User: The target is a HicB-like antitoxin domain-containing protein from Treponema vincentii, and the binder is a 63-residue minibinder. Here are the starting sequences.
Target: MRKMTYLAVFEPVGNGAYSIYFPNVLGCVSYGKNFQEAQAMAQEALELHIYGLEKDGDELPVENFSDIQVEAGDIVCAITIYPDVVKKQMDNRRVRTNCTIPYHLKRKAEAQGINFSQVLETALEELCS
Starting minibinder: MSEEEKERIIDLFEKVIEKYPDELKESSIAQAKMVMRFLKSGEITPKAAKNFLEGFMKKLKKR

Backbone model:
């Protein structure tokens, strides 16, 4: 199973909160109101950023653990993600889809207790295979 | 240091969004606006905002 590790820099911004950036993952930033939230937000930001890069066919950042410039009070954490797990999670996420069907079909389906979302999902799985 | 730098960074973001409306995805514009808001509120630092801007500009140079 693929894994990737990047360094995150947590910069204190007052009241126990942190601003977060990844020195080698340009464009990946986040924040958290406390350290525990900041760790969770850093993980999610990195996961979504890498997911977006792969989805778009962009080059992935090189893993580099040296030459990190930090200020007093900053915290450096290694954040490890599993991109294949993230991709599976994103593919299985439920989203709202609006559609219309003929009235007579809607009445018949409702009278039979048919779950419209399940029927749609099953049909799409068959058509997209 | 930080207030003048914040305003310069925000101004640069706004100019890039205005200049390249067809080259930017709607989601990228939304993310940039969120980063600008967080910079204004002090939730992220100018250093983090610059890191974001570098990535933003790199995507524009590719396509």
């Amino acid at each position: 199973m693929r894994k990737m590790t990047y360094l995150a820099v947590f910069e204190p911004v007052g009241n126990g909160a942190y601003s977060i950036y990844f020195p080698n993952v340009l464009g990946c930033v986040s924040y958290g109101k406390n350290f525990q939230e900041a760790q969770a937000m850093a993980q999610e930001a990195l996961e979504l950023h890498i997911y977006g890069l792969e989805k778009d066919g962009d080059e992935l950042p090189v893993e580099n653990f040296s030459d990190i410039q930090v200020e007093a009070g900053d915290i450096v954490c290694a954040i490890t993600i599993y991109p294949d797990v993230v991709k599976k999670q994103m593919d299985n996420r439920r989203v709202r889809t609006n559609c219309t069907i003929p009235y007579h079909l809607k009445r018949k389906a409702e009278a039979q207790g048919i779950n419209f979302s399940q029927v749609l999902e099953t049909a799409l799985e068959e058509l997209c295979s | 240091m930080s207030e003048e730098e914040k305003e310069r960074i925000i101004d640069l973001f706004e100019k890039v969004i205005e200049k390249y409306p067809d080259e930017l995805k709607e989601s990228s514009i939304a993310q940039a606006k969120m980063v600008m808001r967080f910079l204004k509120s002090g939730e992220i630092t100018p250093k983090a905002a610059k890191n974001f801007l570098e990535g933003f500009m790199k995507k524009l140079k590719k396509r």
What is the target, and where does the binder sit?

Reply: HicB-type antitoxins typically neutralize a partner toxin, HicA. The site is a mostly greasy, aromatic strand surface: target Y18 to Y21 and V29 to Y31, with the loop from F22 to C28 alongside. Target H49 and L53 lie on a nearby helix, and acidic E11 and E71 add charge. Every structure and every verdict here is a computed prediction, not a measurement.

In the starting design, helix 3 does most of the work. Binder K47, A48, N51, F52 and E54 face the target from it, while E43 and T45 reach over from the loop before it. T45 hydrogen-bonds to target E11, and its backbone bonds to S19. This design is the first incumbent.

User: The first variant is N51T/K59R/K62L. What do the old residues do, and how does it fare?

Reply: All three sit on helix 3. The N51 side chain hydrogen-bonds to the backbone of target F22 and G27 and rests against Y21 and L26. K59 grazes D56 and D58, and K62 grazes E59.

The variant performs about level with the incumbent in silico, so the incumbent stays. T51 keeps contact with Y21 and the backbone-to-backbone bond with G27, but loses the side-chain bonds. R59 gains salt bridges to D56 and D58 and touches L53, while L62 touches nothing steadily and K47 loses its salt bridge to E71. The new charge pairs may offset the lost bonds.

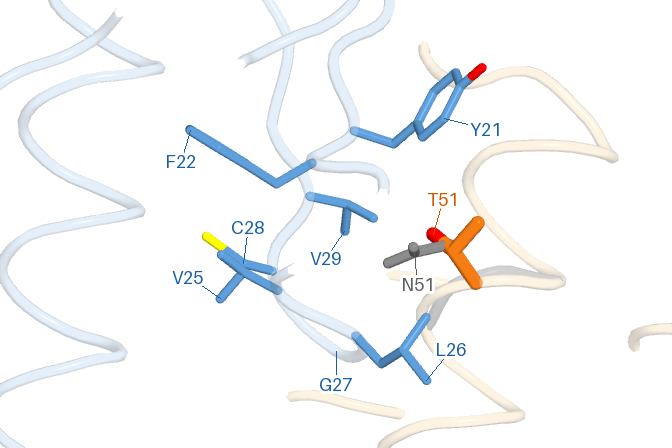
N51T, with the old side chain in gray, the new one in orange and target residues, including Y21, F22, L26 and G27, in blue. Only one of the repeated predictions is pictured each time, with dashes for its possible hydrogen bonds; the text goes by what most predictions agree on, which may be fewer bonds.

User: Next is K47N/N51A/E54Q, again on the starting design. What changes?

Reply: These are helix 3 positions too. K47 lies against target E11 and Y21 and forms a salt bridge with E71. N51 makes the bonds just described, and E54 rests on L26.

Neither design outperforms the other in silico; the incumbent is kept. N47 swaps the salt bridge for a hydrogen bond to E11, A51 keeps only Y21 and the backbone bond to G27, and Q54 still covers L26. The contacts thin out without a predicted penalty, and they don't explain why.

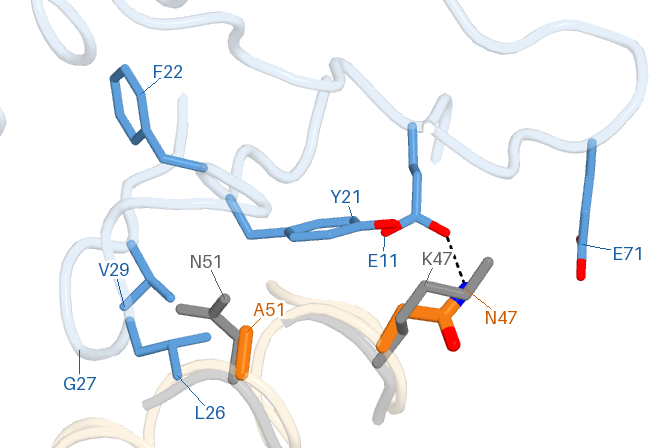
N51A and K47N beside target residues including E11, Y21, F22, G27 and E71.

User: What about K25H/I44L/F52H?

Reply: K25 and I44 are loop residues: K25 grazes target D56, and I44 skims S19, S30 and Y31. F52, on helix 3, packs against G27 and V29.

In silico this variant keeps pace with the incumbent but doesn't pass it, and is not carried forward. H25 loses touch with the target, and L44 makes only light contacts. H52 stays against G27 and V29 and adds a hydrogen bond to the G27 backbone. That polar gain may make up for swapping a greasy ring for a more polar one.

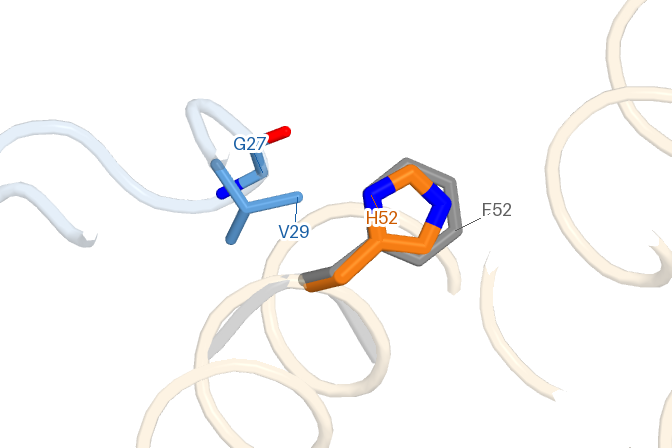
F52H beside target residues G27 and V29.

User: And G42L/E43H/F52L?

Reply: G42 and E43 are neighbors in the loop before helix 3. G42 lightly touches target V13, E43 lies against Y31, and F52 covers G27 and V29.

This one underperforms the incumbent in silico by a wide margin, so the incumbent stands. The model finds no dependable placement for the three new side chains, so there are no contacts to interpret. Leucine adds bulk where glycine had none, which could disturb the loop, but the three edits can't be separated.

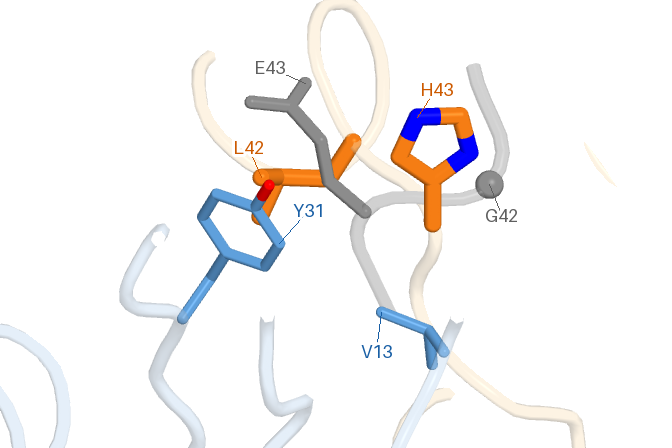
G42L and E43H, with target residues V13 and Y31.

User: The next variant is K25H/G42W. How does that compare?

Reply: Both are loop positions with light contacts in the incumbent: K25 with target D56, G42 with V13.

The pair underperforms in silico, plainly though not drastically, and is dropped. H25 has no steady contact, and W42, for all its size, still only brushes V13. K25H was also present in a variant that held level, so the large ring at 42 is the likelier problem, though that is an inference.

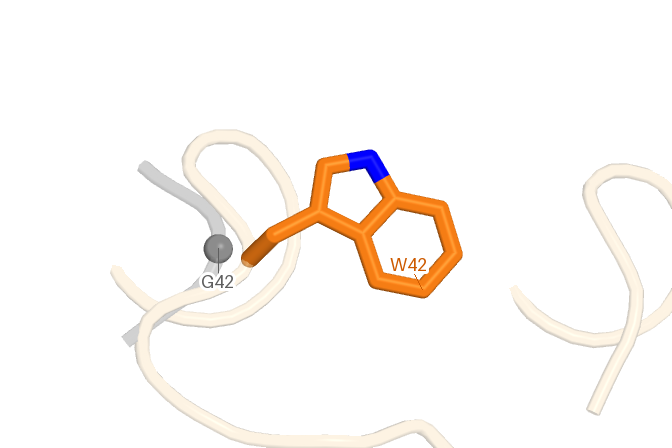
G42W, with no target residue close enough to be drawn.

User: Now M1S/F52V/G55Y. What is at stake there?

Reply: M1, at the binder's start, touches nothing steadily. F52 packs on target G27 and V29. G55, one helix 3 residue after E54, barely meets L26 and G27.

This variant outperforms the incumbent in silico and becomes the new incumbent. V52 holds the same two residues with a smaller side chain, and Y55 spreads over L26, G27 and H49. Q31 gains a side-chain bond to the G27 backbone, and A48 reaches V29, while N51 gives up its backbone-to-backbone bond with G27. Added aromatic surface at 55 is a plausible reason, but the edits arrive together.

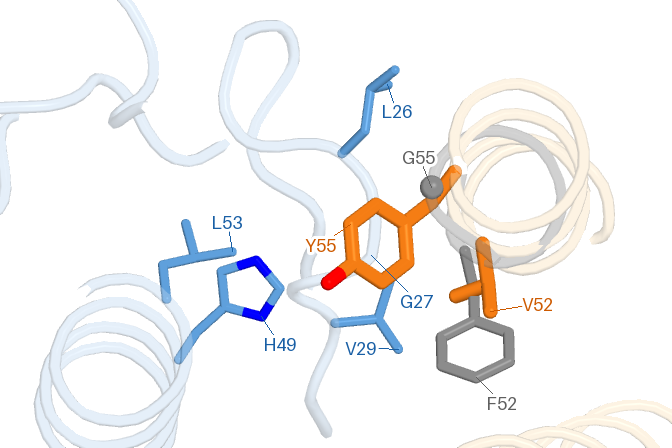
G55Y and F52V beside target residues L26, G27, V29, H49 and L53.

User: On that incumbent, what does D11R/K25S/E54I do?

Reply: D11, on helix 1, makes no steady contact. K25 now forms a salt bridge with target D56, and E54 rests on L26.

In silico the two designs are about even, and the incumbent remains. R11 stays clear of the target, S25 loses the salt bridge, and I54 still covers L26. The D56 pairing may therefore contribute little, or the other edits may mask its loss.

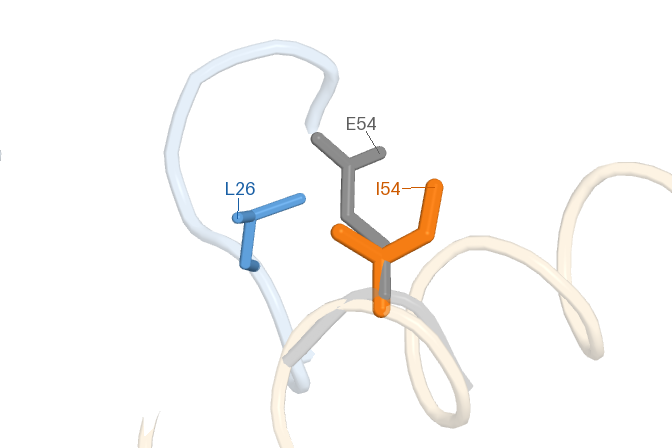
E54I against target residue L26.

User: Then E54T/Y55W?

Reply: Both positions are on helix 3: E54 sits on target L26, and Y55 covers L26, G27 and H49.

There is no real change in silico, so the edits are not kept. T54 still meets L26, and W55 keeps all of tyrosine's partners while adding L53. The larger ring finds more surface, yet the prediction doesn't reward it; the contacts don't say why.

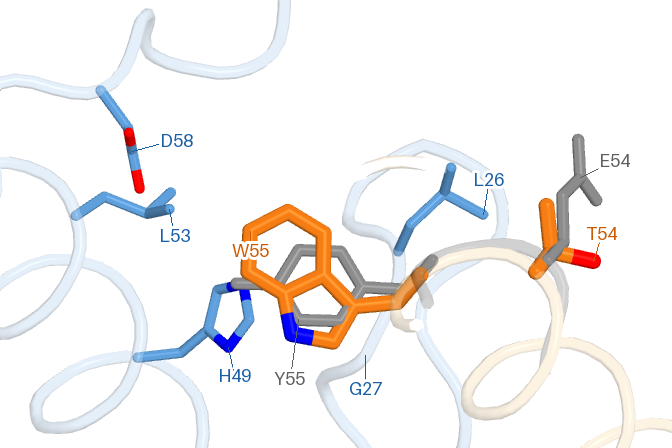
Y55W and E54T beside target residues L26, G27, H49, L53 and D58.

User: The same two positions again, as E54K/Y55G. What happens?

Reply: The old residues are unchanged: E54 on target L26, and Y55 across L26, G27 and H49.

The variant ties with the incumbent in silico, and the incumbent holds. K54 still lies on L26, but G55 only grazes it, and the G27 and H49 contacts vanish. So the tyrosine's value is less certain than its contacts suggest, unless K54 compensates.

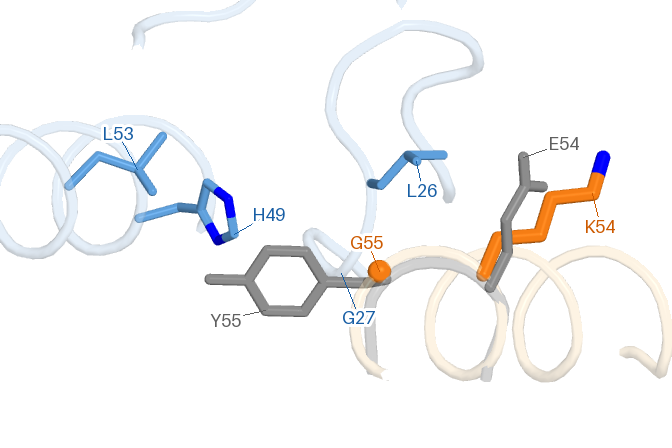
Y55G and E54K beside target residues L26, G27, H49 and L53.

User: Next, I44L/K58E on the incumbent?

Reply: I44, in the loop, lightly touches target S19 and S30. K58, on helix 3, packs against L26.

The variant outperforms the incumbent in silico and takes its place. L44 now settles against V29, while E58 barely reaches L26. One greasy side chain meeting another at V29 may help, but K58E came along, so the credit stays shared.

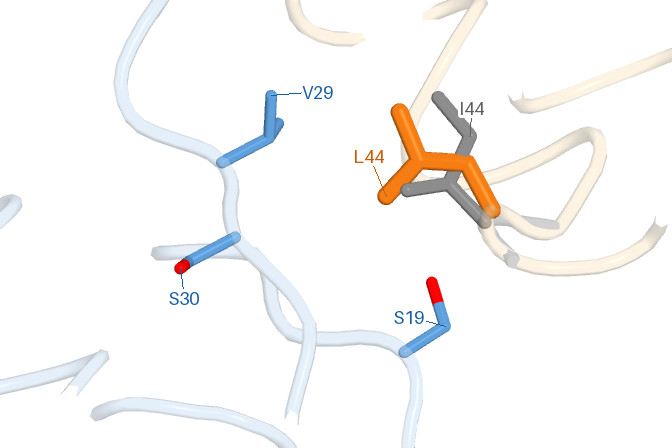
I44L beside target residues S19, V29 and S30.

User: What of E43D/E54S?

Reply: E43 packs on target Y31 from the loop, and E54 covers L26 from helix 3.

In silico it comes out roughly equal, and the incumbent stays. D43 trades its firm contact for light ones with V13, Y18, S19 and Y31. S54 still meets L26, and N51 picks up Y21. Aspartate keeps the charge but is shorter, which may explain the looser grip on Y31.

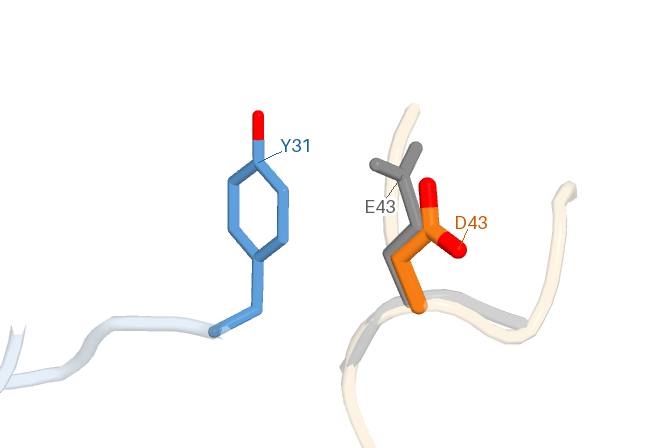
E43D beside target residue Y31.

User: And S27K/F38M/K62A?

Reply: S27 and F38 are on helix 2, and K62 is near the end of helix 3. None makes steady contact with the target.

This variant outperforms in silico, and all three edits join the incumbent. M38 now packs on target Y31, and A48 gains Y21. K27 and A62 remain without contacts, and K25 loses its salt bridge to D56. The new greasy contact at Y31 is a reasonable explanation, though not an isolated one.

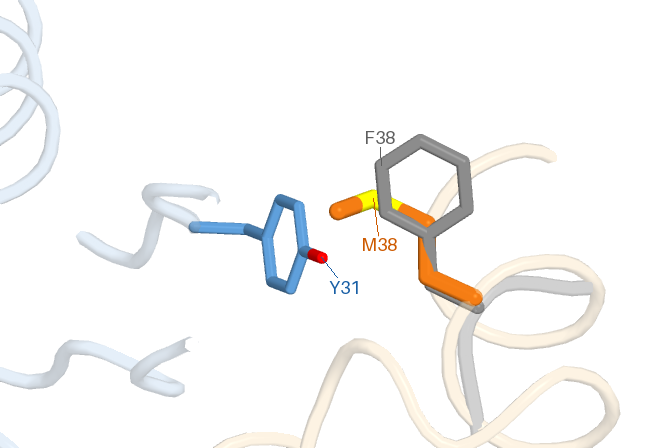
F38M beside target residue Y31.

User: Now M38T/A48V/E54Q. How does it do?

Reply: In the incumbent, M38 packs on target Y31, A48 on Y21, and E54 on L26.

It underperforms badly in silico and is rejected. T38 loses Y31. V48 gathers more contacts, with S19, I20, Y21 and V29, but others disappear: L44 leaves V29, T45 no longer packs on S19, and N51 drops its bond to the F22 backbone. Valine's extra bulk may push neighbors out of place, though the loss of M38 could matter as much.

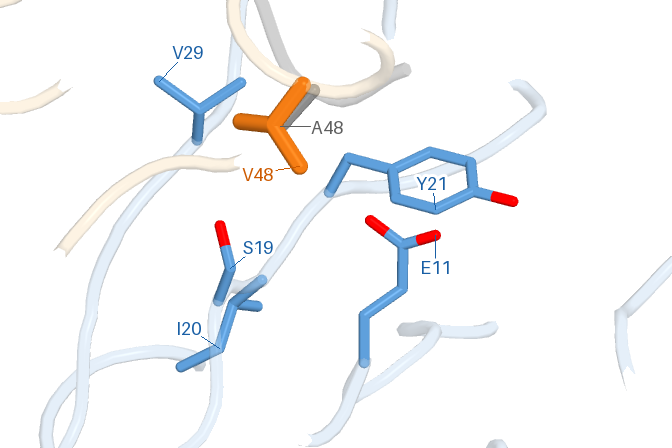
A48V beside target residues E11, S19, I20, Y21 and V29.

User: What about E4A/S41D?

Reply: E4 is on helix 1 and S41 on helix 2, and neither steadily touches the target.

The variant is on par with the incumbent in silico, which stays as it is. A4 and D41 make no steady contact either, so a flat result fits.

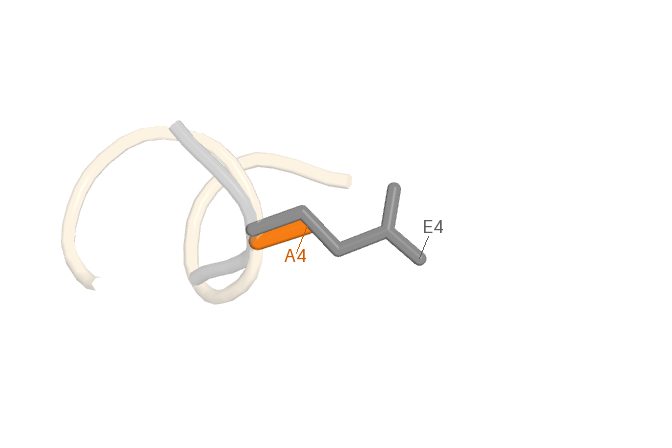
E4A, with no target residue close enough to be drawn.

User: Then I17L/E26K/Q31L?

Reply: I17, on helix 1, and E26, on helix 2, have no steady contacts. Q31, on helix 2, has a side-chain bond to the backbone of target G27.

In silico the variant plainly underperforms, and the incumbent is retained. L31 touches nothing steadily, and a new salt bridge from K59 to D58 doesn't rescue the prediction. Leucine cannot replace glutamine's hydrogen bond, the likeliest cause given that the other two edits lie off the interface.

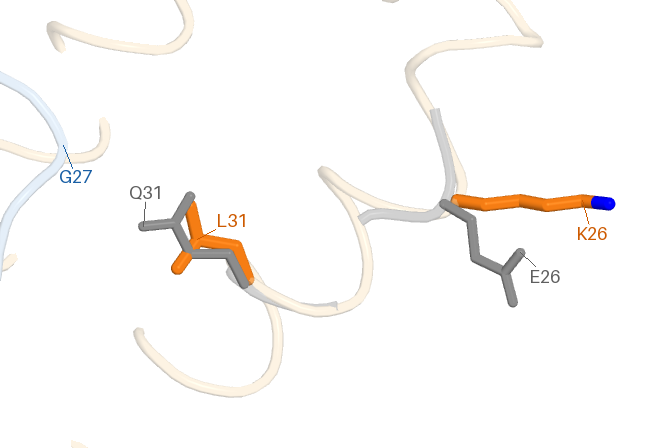
Q31L and E26K beside target residue G27.

User: And E43D/N51D/V52I?

Reply: E43 packs on target Y31. N51 bonds to the backbone of F22 and G27 and rests on L26. V52 covers G27 and V29.

It falls far behind: the variant heavily underperforms in silico, and the incumbent stands. The model gives no trustworthy placement for the new side chains. E43D was level in other company, so suspicion falls on the other two. N51D puts a negative charge where neutral threonine and alanine were tolerated in the starting design, but V52I can't be cleared.

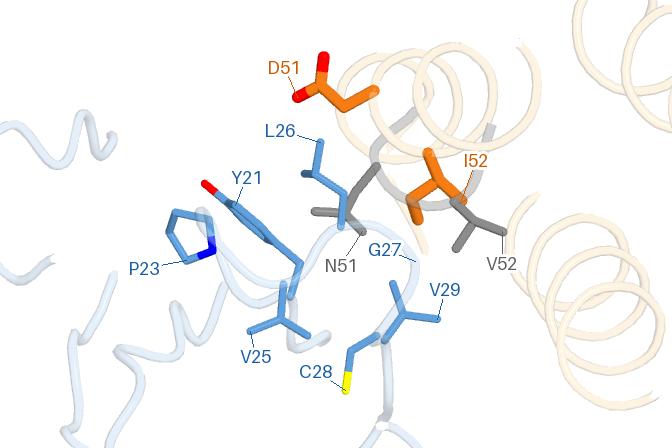
N51D and V52I beside target residues including Y21, F22's neighbor P23, L26, G27 and V29.

User: That was the last variant. Which design is best, and what does this target want?

Reply: The best is the incumbent carrying M1S/S27K/F38M/I44L/F52V/G55Y/K58E/K62A, which outperforms the starting design in silico by a wide margin.
Final minibinder: SSEEEKERIIDLFEKVIEKYPDELKEKSIAQAKMVMRMLKSGELTPKAAKNVLEYFMEKLKAR

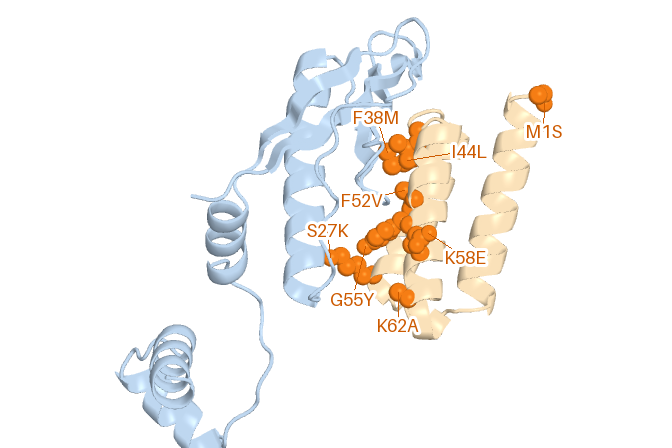
The whole final complex, with the target in pale blue, the binder in pale orange and the side chains that differ from the start as orange spheres.

The predictions favor helix 3 laid along the target's Y21, L26, G27 and V29, with the preceding loop and helix 2 closing over V29 and Y31. Greasy side chains suit the edge: leucine at 44 against V29, and methionine at 38 against Y31. Position 52 wants something that covers G27 and V29; valine serves in the best design. Small alanine at 48 looks safer than valine.

Polar groups matter near the loop. Q31 and N51 bond to exposed backbone at F22 and G27, and the predictions favor keeping Q31. N51 is less clear-cut, since threonine and alanine held level early on, but aspartate is a risk. T45 and K47 answer acidic E11 and E71; T45 was never varied, and K47N cost nothing visible alongside other edits.

Position 54 is forgiving: many side chains rest on L26 equally well. An aromatic at 55 adds contacts, but its benefit is unproven. Above all, avoid bulk at G42, where both large replacements came with losses, though never alone.